Mutating a nanobody against a Desulfovermiculus coiled-coil protein

The nanobody covered a helical surface of a coiled coil domain-containing protein from Desulfovermiculus, where acidic, basic and polar side chains surround exposed leucines. All structures and binding effects here were computed from modelled interfaces rather than measured.

Target sequence: MRTREEYIQDLKEKLDELNSKIDELQLQGKLAEMESRQEYEQQVQKFTDRRDEILERLNKMRDSSDEAWEDLRKGVDQAWSHLKEAFEQARSHFK

Starting nanobody: QVQLQESGGGLVQAGGSLRLSCAASGRITSSYVIGWFRQAPGKEREFVAAISLGDGSTYDADSVKGRFAISRDNAKNTVYLQMNSLKPEDTAVYYCAAMYDGSRVPTPLLYLYWGQGTQVTVSS

The predicted pose of the binder on its target:
């Protein structure tokens, strides 16, 4: 089992990578034809909101007791899985 | 990863000025916002000011508006907090922190990277 510090470090790396992909999607939206831009903006906002939820949970987990962090970790794992799946579905839609 | 290092804290008389620096290193990009928070003993961490590394937009808490100014030096990857007209209630540990742009800037739970903090003490 990874330590809390190792888990948090790994999650930060994953969030940095995902944020780069969100930035790419945002740029694609700015370059898109006018009729497509709102759809891009809505997806970027959705992923940003979900990313921010994971960040809040990460920071709470970092500051939690050893007894509480395992339950917080499970919530982070679930939120991360949903975000990754939603992002990949959206990426295939916006080829 | 991003590393942040604060400097410039110290003891100053009320009405005086200090300039804090936040040196950023590592994988810092224009996708980040750098912000300053402060924490007095027994109080929660409070948002002070922030600047976008992308477009240079600035954000100020009402409690410091008109007295503090945030700026950046892109060549040195350094953000500055100029603190003027200091009051004893400004006494705190000041932290710089980084978050992804496009989010709620005053919310400390959205900041991913944090510095170690620098003490500012304002005597009456």
């Amino acid at each position: 089992m990874r330590t809390r510090e190792e888990y948090i470090q790994d999650l930060k790396e994953k969030l940095d990578e995902l944020n780069s992909k969100i930035d790419e999607l945002q740029l694609q939206g700015k370059l898109a034809e006018m009729e497509s831009r709102q759809e891009y903006e809505q997806q970027v906002q959705k992923f940003t909101d979900r990313r921010d939820e994971i960040l809040e949970r990460l920071n709470k987990m970092r500051d939690s007791s050893d007894e509480a962090w395992e339950d917080l970790r499970k919530g982070v794992d679930q939120a991360w899985s949903h975000l990754k799946e939603a992002f990949e579905q959206a990426r295939s839609h916006f080829k | 990863q991003v590393q942040l290092q604060e400097s410039g804290g110290g003891l100053v008389q009320a009405g005086g000025s200090l300039r804090l620096s936040c040196a950023a290193s590592g994988r810092i990009t224009s996708s980040y916002v750098i912000g300053w928070f402060r924490q007095a003993p027994g109080k929660e961490r409070e948002f002070v000011a922030a600047i976008s590394l992308g477009d240079g937009s600035t954000y100020d808490a009402d409690s410091v508006k008109g007295r503090f100014a945030i700026s950046r030096d892109n060549a040195k990857n350094t953000v500055y907090l100029q603190m003027n007209s200091l009051k004893p209630e400004d006494t705190a540990v000041y932290y710089c922190a980084a978050m992804y742009d496009g989010s709620r800037v005053p919310t400390p739970l959205l900041y991913l990277y944090w510095g170690q903090g620098t003490q500012v003490t304002v005597s009456s």

Residues are numbered sequentially along each chain, without an antibody scheme. All mutations were in the binder, and each design was built on and compared with the parent, the best design up to that point.

Design 1 changed Arg104 to His in CDR3, where the arginine formed a salt bridge with target Glu56. Predicted binding was greatly reduced, and the nanobody could not be placed reliably. Histidine is shorter and mostly uncharged, so it probably could not replace that ion pair.

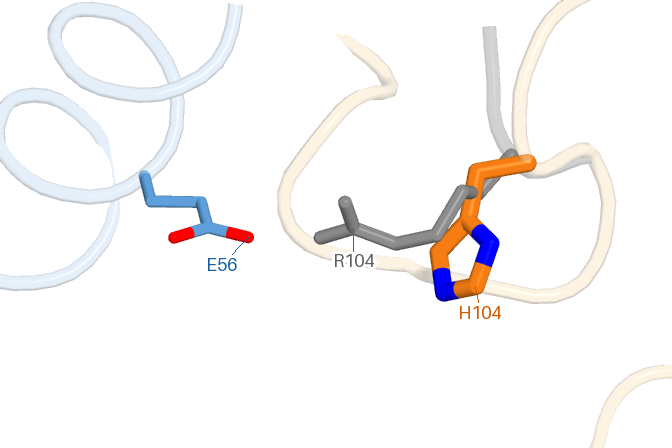
Arg104 to His beside target Glu56, with the old side chain gray, the new one orange and target residues blue. Only one of the repeated predictions is pictured each time, with dashes for its possible hydrogen bonds; the description keeps to bonds found in a majority of the models.

Design 2 changed Asp101 to Glu, at a CDR3 position that only grazed target Arg51. Predicted binding was essentially unchanged, and the parent was kept. The Glu101 backbone and binder Ser103 both gained hydrogen bonds to Arg51, but lengthening the acidic side chain apparently offered no net advantage.

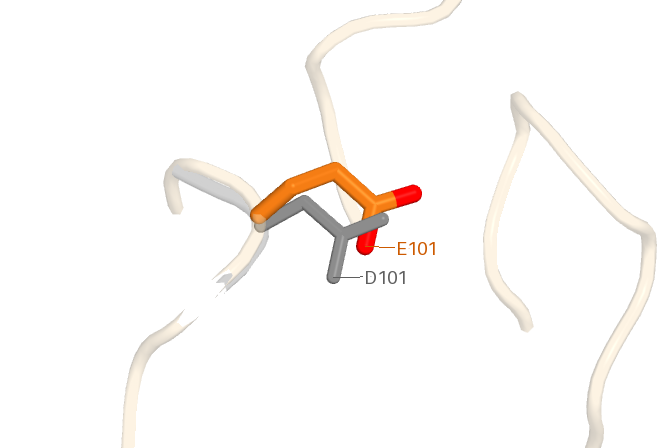
Asp101 to Glu, with no target residue near enough to be drawn.

Design 3 combined Asp101 to Pro, Pro106 to Thr and Leu112 to Ile in CDR3. Asp101 had brushed target Arg51, Pro106 had no lasting contact, and Leu112 lay against target Lys12 and Leu55, with a backbone hydrogen bond to Lys12. The predicted effect was neutral, so none was retained. Ile112 reproduced the leucine's contacts and Thr106 stayed free. Pro101 gained a backbone bond to Arg51 while binder Ser103 lost its bond to target Asp52, changes that may have cancelled out.

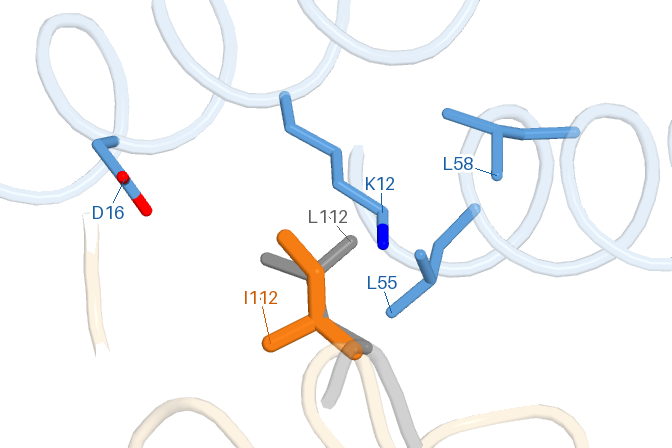
Leu112 to Ile among target Lys12, Asp16, Leu55 and Leu58.

Design 4 changed Ser103 to Asn, Leu110 to Val and Tyr113 to Arg, all in CDR3. The serine had hydrogen-bonded to target Asp52, the leucine had rested on Asp52 and Glu56, and the tyrosine had bonded to Asp16. The modelled interface deteriorated sharply, leaving no dependable binding orientation. Altered side-chain shapes may have disrupted these contacts, though no one mutation could be blamed.

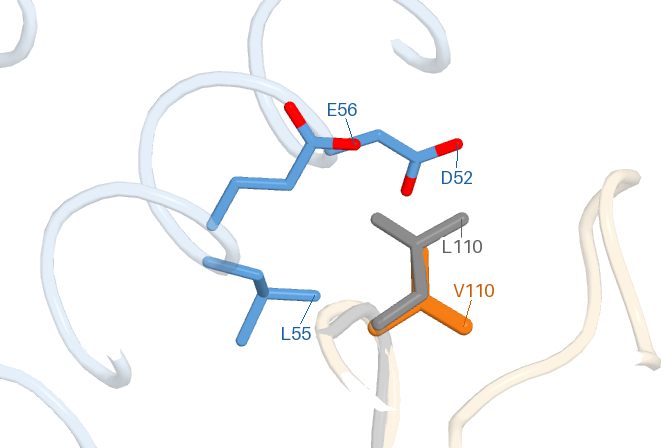
Leu110 to Val near target Asp52, Leu55 and Glu56.

Design 5 brought together Ser31 to Thr in CDR1, Asp101 to His and Leu112 to Ile. On the target, Ser31 had hydrogen-bonded to Asp23, Asp101 had skimmed Arg51, and Leu112 had met Lys12 and Leu55. Predicted binding improved, and this became the parent. Thr31 now packed against Asp23, His101 hydrogen-bonded to Asp23 and through its backbone to Arg51, and Ile112 kept the earlier contacts. Binder Ser103 also gained a bond to Arg51. Replacing an acid with a hydrogen-bond donor near Asp23 plausibly helped, but that mutation was not tested alone.

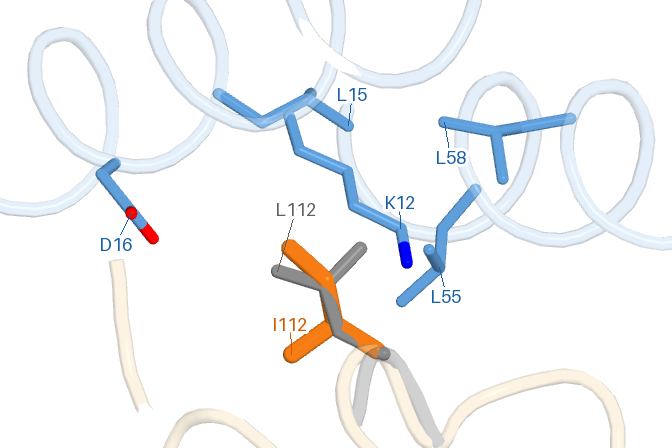
Leu112 to Ile with target Lys12, Leu15, Asp16, Leu55 and Leu58.

Design 6 changed Tyr100 to Leu, Arg104 to Phe and Pro108 to Ala in CDR3. Tyr100 had nestled against target Leu15, Asp16, Asn19 and Arg51, hydrogen-bonding to Asp16 and the helix backbone. Arg104 had paired with Glu56, and Pro108 had scarcely reached Asn59. By the model, this design was far less likely to bind, and its placement was uncertain. Leucine and phenylalanine lack the hydroxyl and charge of the residues they replaced, a likely combined cause.

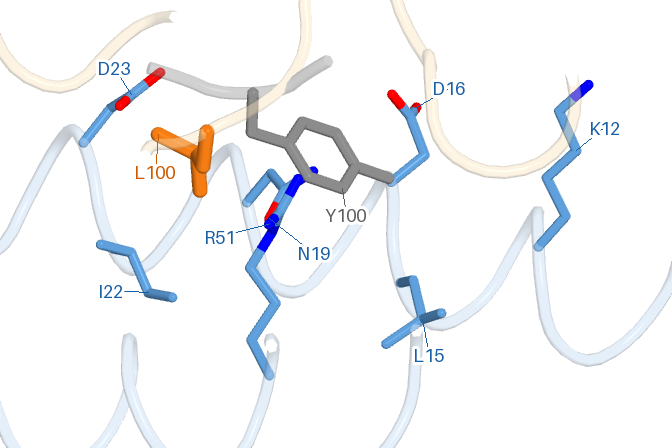
Tyr100 to Leu amid target residues including Leu15, Asp16, Asn19 and Arg51.

Design 7 changed Ser103 to Ala, where the serine hydrogen-bonded to target Arg51 and Asp52. The predicted effect was negative. Alanine made no persistent contact, suggesting that the hydroxyl was useful in this parent.

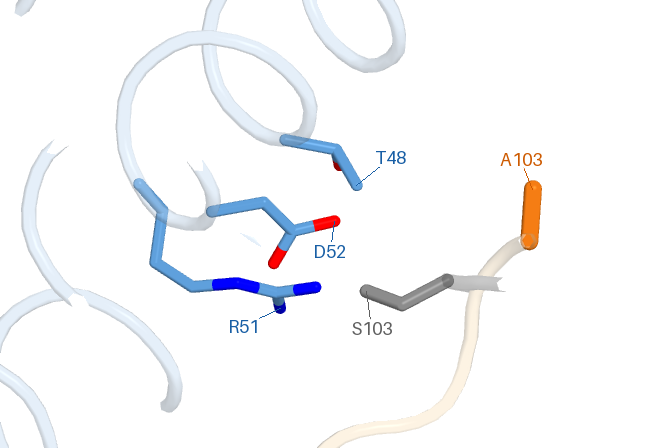
Ser103 to Ala near target Thr48, Arg51 and Asp52.

Design 8 changed Ile112 to Asn, at the position packed against target Lys12 and Leu55 and backbone-bonded to Lys12. This was predicted to diminish binding severely, and no trustworthy complex emerged. Since both leucine and isoleucine fitted here, the site probably needed a hydrophobic side chain against Leu55 and the lysine's aliphatic stem.

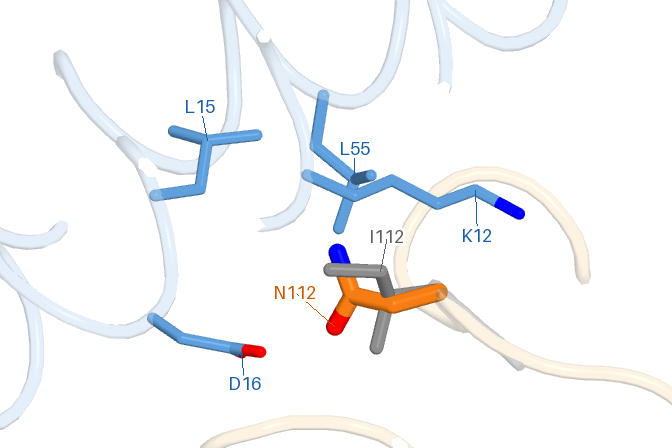
Ile112 to Asn among target Lys12, Leu15, Asp16 and Leu55.

Design 9 changed Tyr111 to Asn in CDR3, where the tyrosine's backbone hydrogen-bonded to target Asn59. The predicted effect was strongly negative, with the binding orientation unresolved. A backbone contact does not explain this, although the ring may have supported the loop's shape.

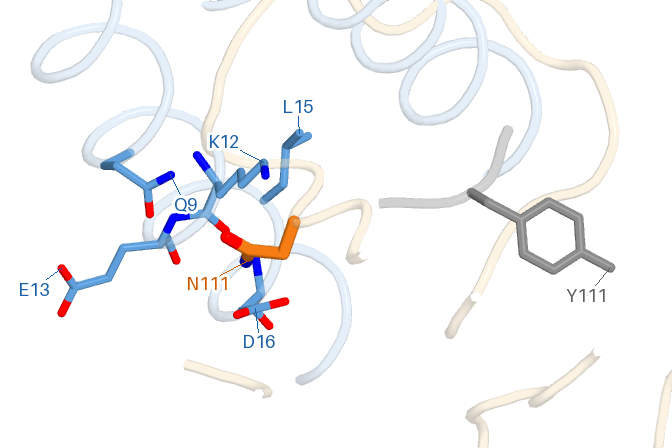
Tyr111 to Asn with target Gln9, Lys12, Glu13, Leu15 and Asp16.

Design 10 combined Leu109 to Lys, Leu110 to Ser and Tyr113 to Ala in CDR3. Leu109 had touched target Lys60 and backbone-bonded to Asn59, Leu110 had covered Asp52 and Glu56, and Tyr113 had bonded to Asp16. Predicted binding fell steeply, and the complex could not be modelled with confidence. Lost packing, a lost hydrogen bond and a positive charge beside Lys60 could each have contributed.

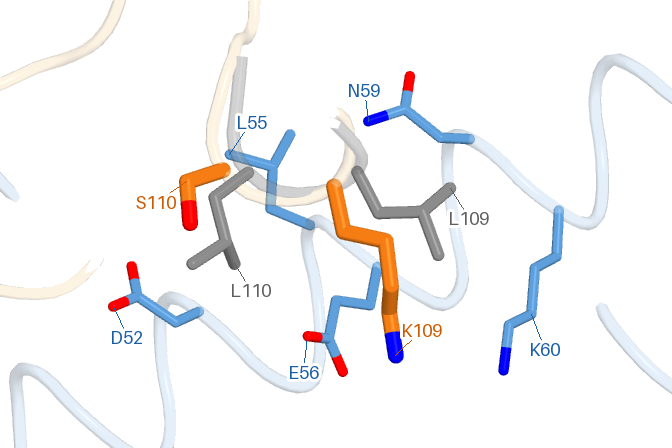
Leu109 to Lys and Leu110 to Ser near target Asp52, Leu55, Glu56, Asn59 and Lys60.

Design 11 changed Tyr113 to Asn, replacing a hydrogen-bond partner of target Asp16. The modelled interface deteriorated greatly. Asn113 held no stable contact, and binder Tyr100 lost its packing and hydrogen bond with target Leu15. The tyrosine therefore seemed both to reach Asp16 and to help seat Tyr100.

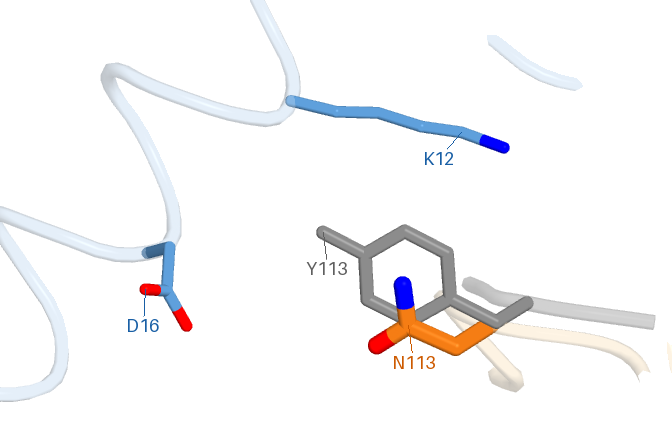
Tyr113 to Asn beside target Lys12 and Asp16.

Design 12 changed Tyr32 to Lys in CDR1, another hydrogen-bond partner of target Asp16. Predicted binding was much reduced, with no reliable docked arrangement. Although lysine complements an aspartate's charge, it apparently could not substitute for a hydroxyl held on a rigid ring.

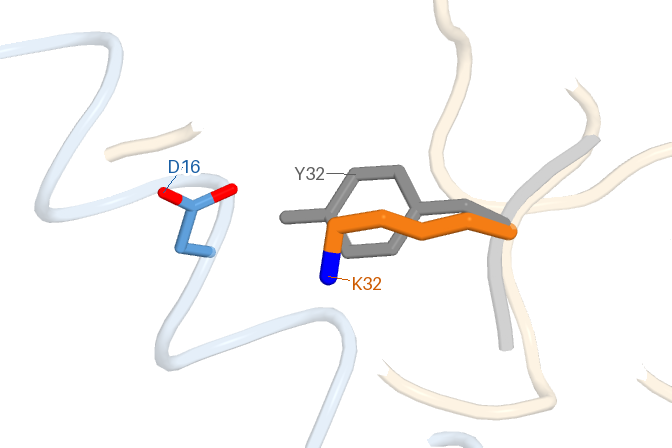
Tyr32 to Lys beside target Asp16.

Design 13 changed Leu110 to Arg, where the leucine lay across target Asp52 and Glu56. The mutation was predicted to boost binding and was carried forward. Arg110 kept that packing and added salt bridges to both acids, which probably outweighed the loss of binder Ser103's bond to target Arg51.

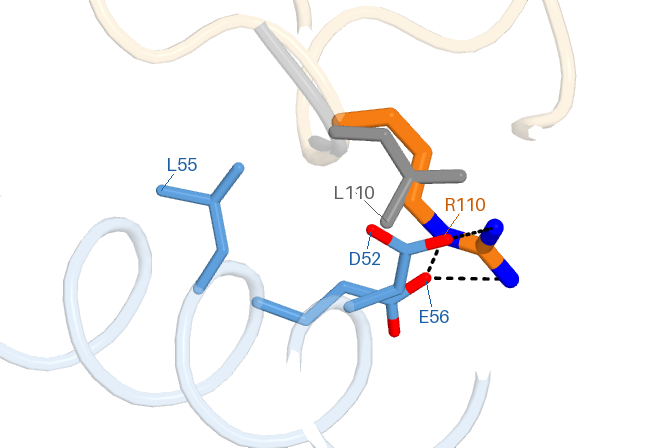
Leu110 to Arg near target Asp52, Leu55 and Glu56.

Design 14 changed Gly102 to Arg, Ser103 to Ala and Arg110 to Leu in CDR3. Gly102 had lightly touched target Thr48, Arg51 and Asp52, Ser103 had bonded to Asp52, and Arg110 had bridged Asp52 and Glu56. The model made this design much less likely to bind and gave it no secure placement. Removing both polar links to Asp52 while replacing a flexible glycine may have been too much together.

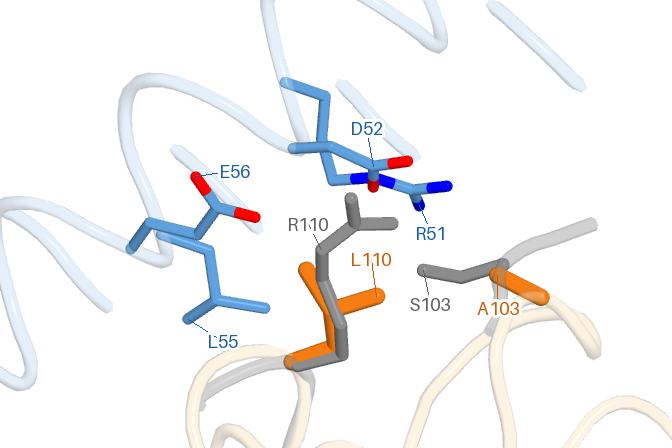
Arg110 to Leu and Ser103 to Ala near target Arg51, Asp52, Leu55 and Glu56.

Design 15 changed Met99 to Gly, Gly102 to Arg and Arg110 to Leu in CDR3. Met99 had no consistent target contact, Gly102 had grazed target Thr48, Arg51 and Asp52, and Arg110 had paired with Asp52 and Glu56. The modelled interface improved, making this the parent. Arg102 packed against target Val44 and hydrogen-bonded to Gln45, Leu110 kept the packing without the salt bridges, and Gly99 stayed out of contact. Binder Thr31 gained bonds to Asn19 and Asp23, Tyr100 reached Leu55, and Ser103 lost its Asp52 bond. Gly99 may have let the loop accommodate Arg102, but this design also differed from design 14 in retaining Ser103, so the cause was not isolated.

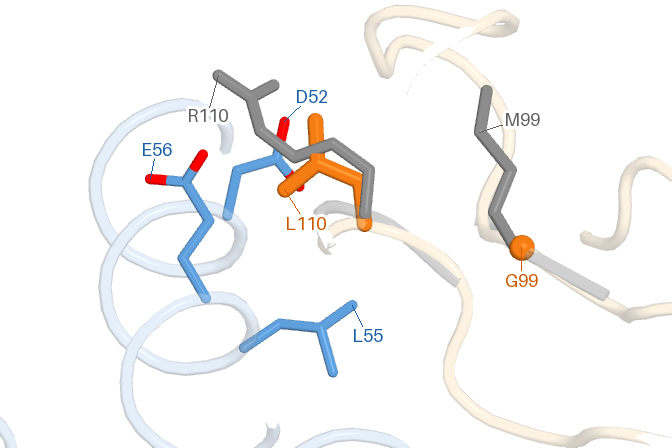
Arg110 to Leu and Met99 to Gly with target Asp52, Leu55 and Glu56.

Design 16 combined Thr31 to Asp, His101 to Tyr and Leu110 to Pro. Thr31 had bonded to target Asn19 and Asp23, the His101 backbone had bonded to Arg51, and Leu110 had rested on Asp52 and Glu56. The predicted effect was strongly negative, and no convincing complex formed in the model. Repulsion from Asp23, a bulkier ring or proline's backbone constraint could have been responsible.

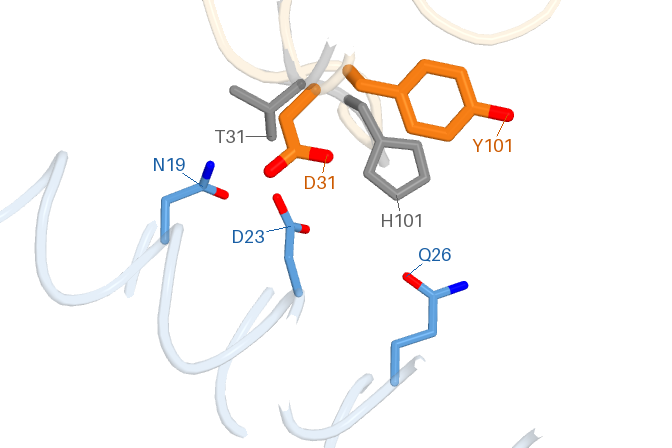
Thr31 to Asp and His101 to Tyr near target Asn19, Asp23 and Gln26.

Design 17 changed Thr31 to Ser, Ser57 to Ile and His101 to Ser. Thr31 had bonded to target Asn19 and Asp23, Ser57 in CDR2 had no regular contact, and His101 had backbone-bonded to Arg51. Predicted binding stayed about level, and the parent remained. Ser31 bonded only to Asp23, Ile57 stayed free and Ser101 kept the backbone bond. Binder Arg102 gained a salt bridge to target Asp23 and hydrogen bonds to Gln26 and Thr48, perhaps offsetting the lost Asn19 bond.

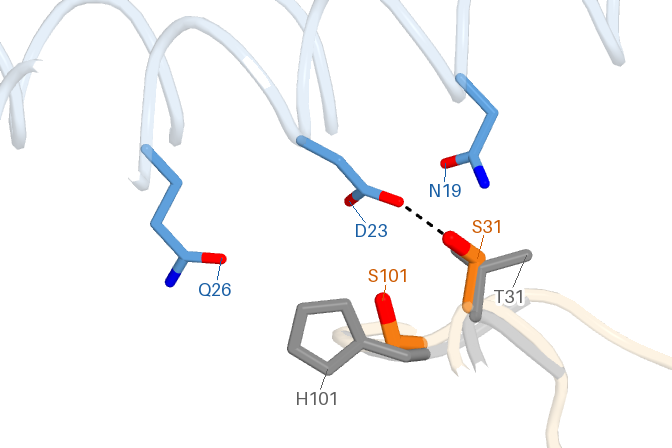
His101 to Ser and Thr31 to Ser near target Asn19, Asp23 and Gln26.

Design 15 was the best overall, with a confidently modelled interface and predicted binding far better than at the start. It carried Ser31 to Thr, Met99 to Gly, Asp101 to His, Gly102 to Arg and Leu112 to Ile.

Final nanobody: QVQLQESGGGLVQAGGSLRLSCAASGRITSTYVIGWFRQAPGKEREFVAAISLGDGSTYDADSVKGRFAISRDNAKNTVYLQMNSLKPEDTAVYYCAAGYHRSRVPTPLLYIYWGQGTQVTVSS

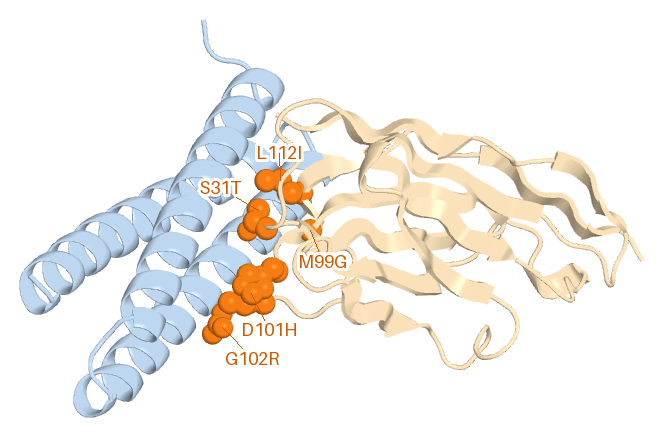
The final complex, with the target pale blue, the binder pale orange and side chains that differ from the start as orange spheres.

The predictions favored an interface carried by CDR3 with help from CDR1. Its core was binder Tyr32, Tyr100 and Tyr113 around target Asp16, leucine or isoleucine at 112 against target Lys12 and Leu55, Arg104 opposite target Glu56, and tyrosine at 111. Over target Asp52 and Glu56, binder position 110 suited leucine or, better in the direct comparison, arginine. Position 31 suited a small hydroxyl side chain near target Asp23, serine was preferable to alanine at 103, and 101 accepted varied residues. Arg102 was favored only alongside Gly99 and Ser103. The predictions argued against replacing the interface tyrosines, removing the charge at 104 or making 112 polar.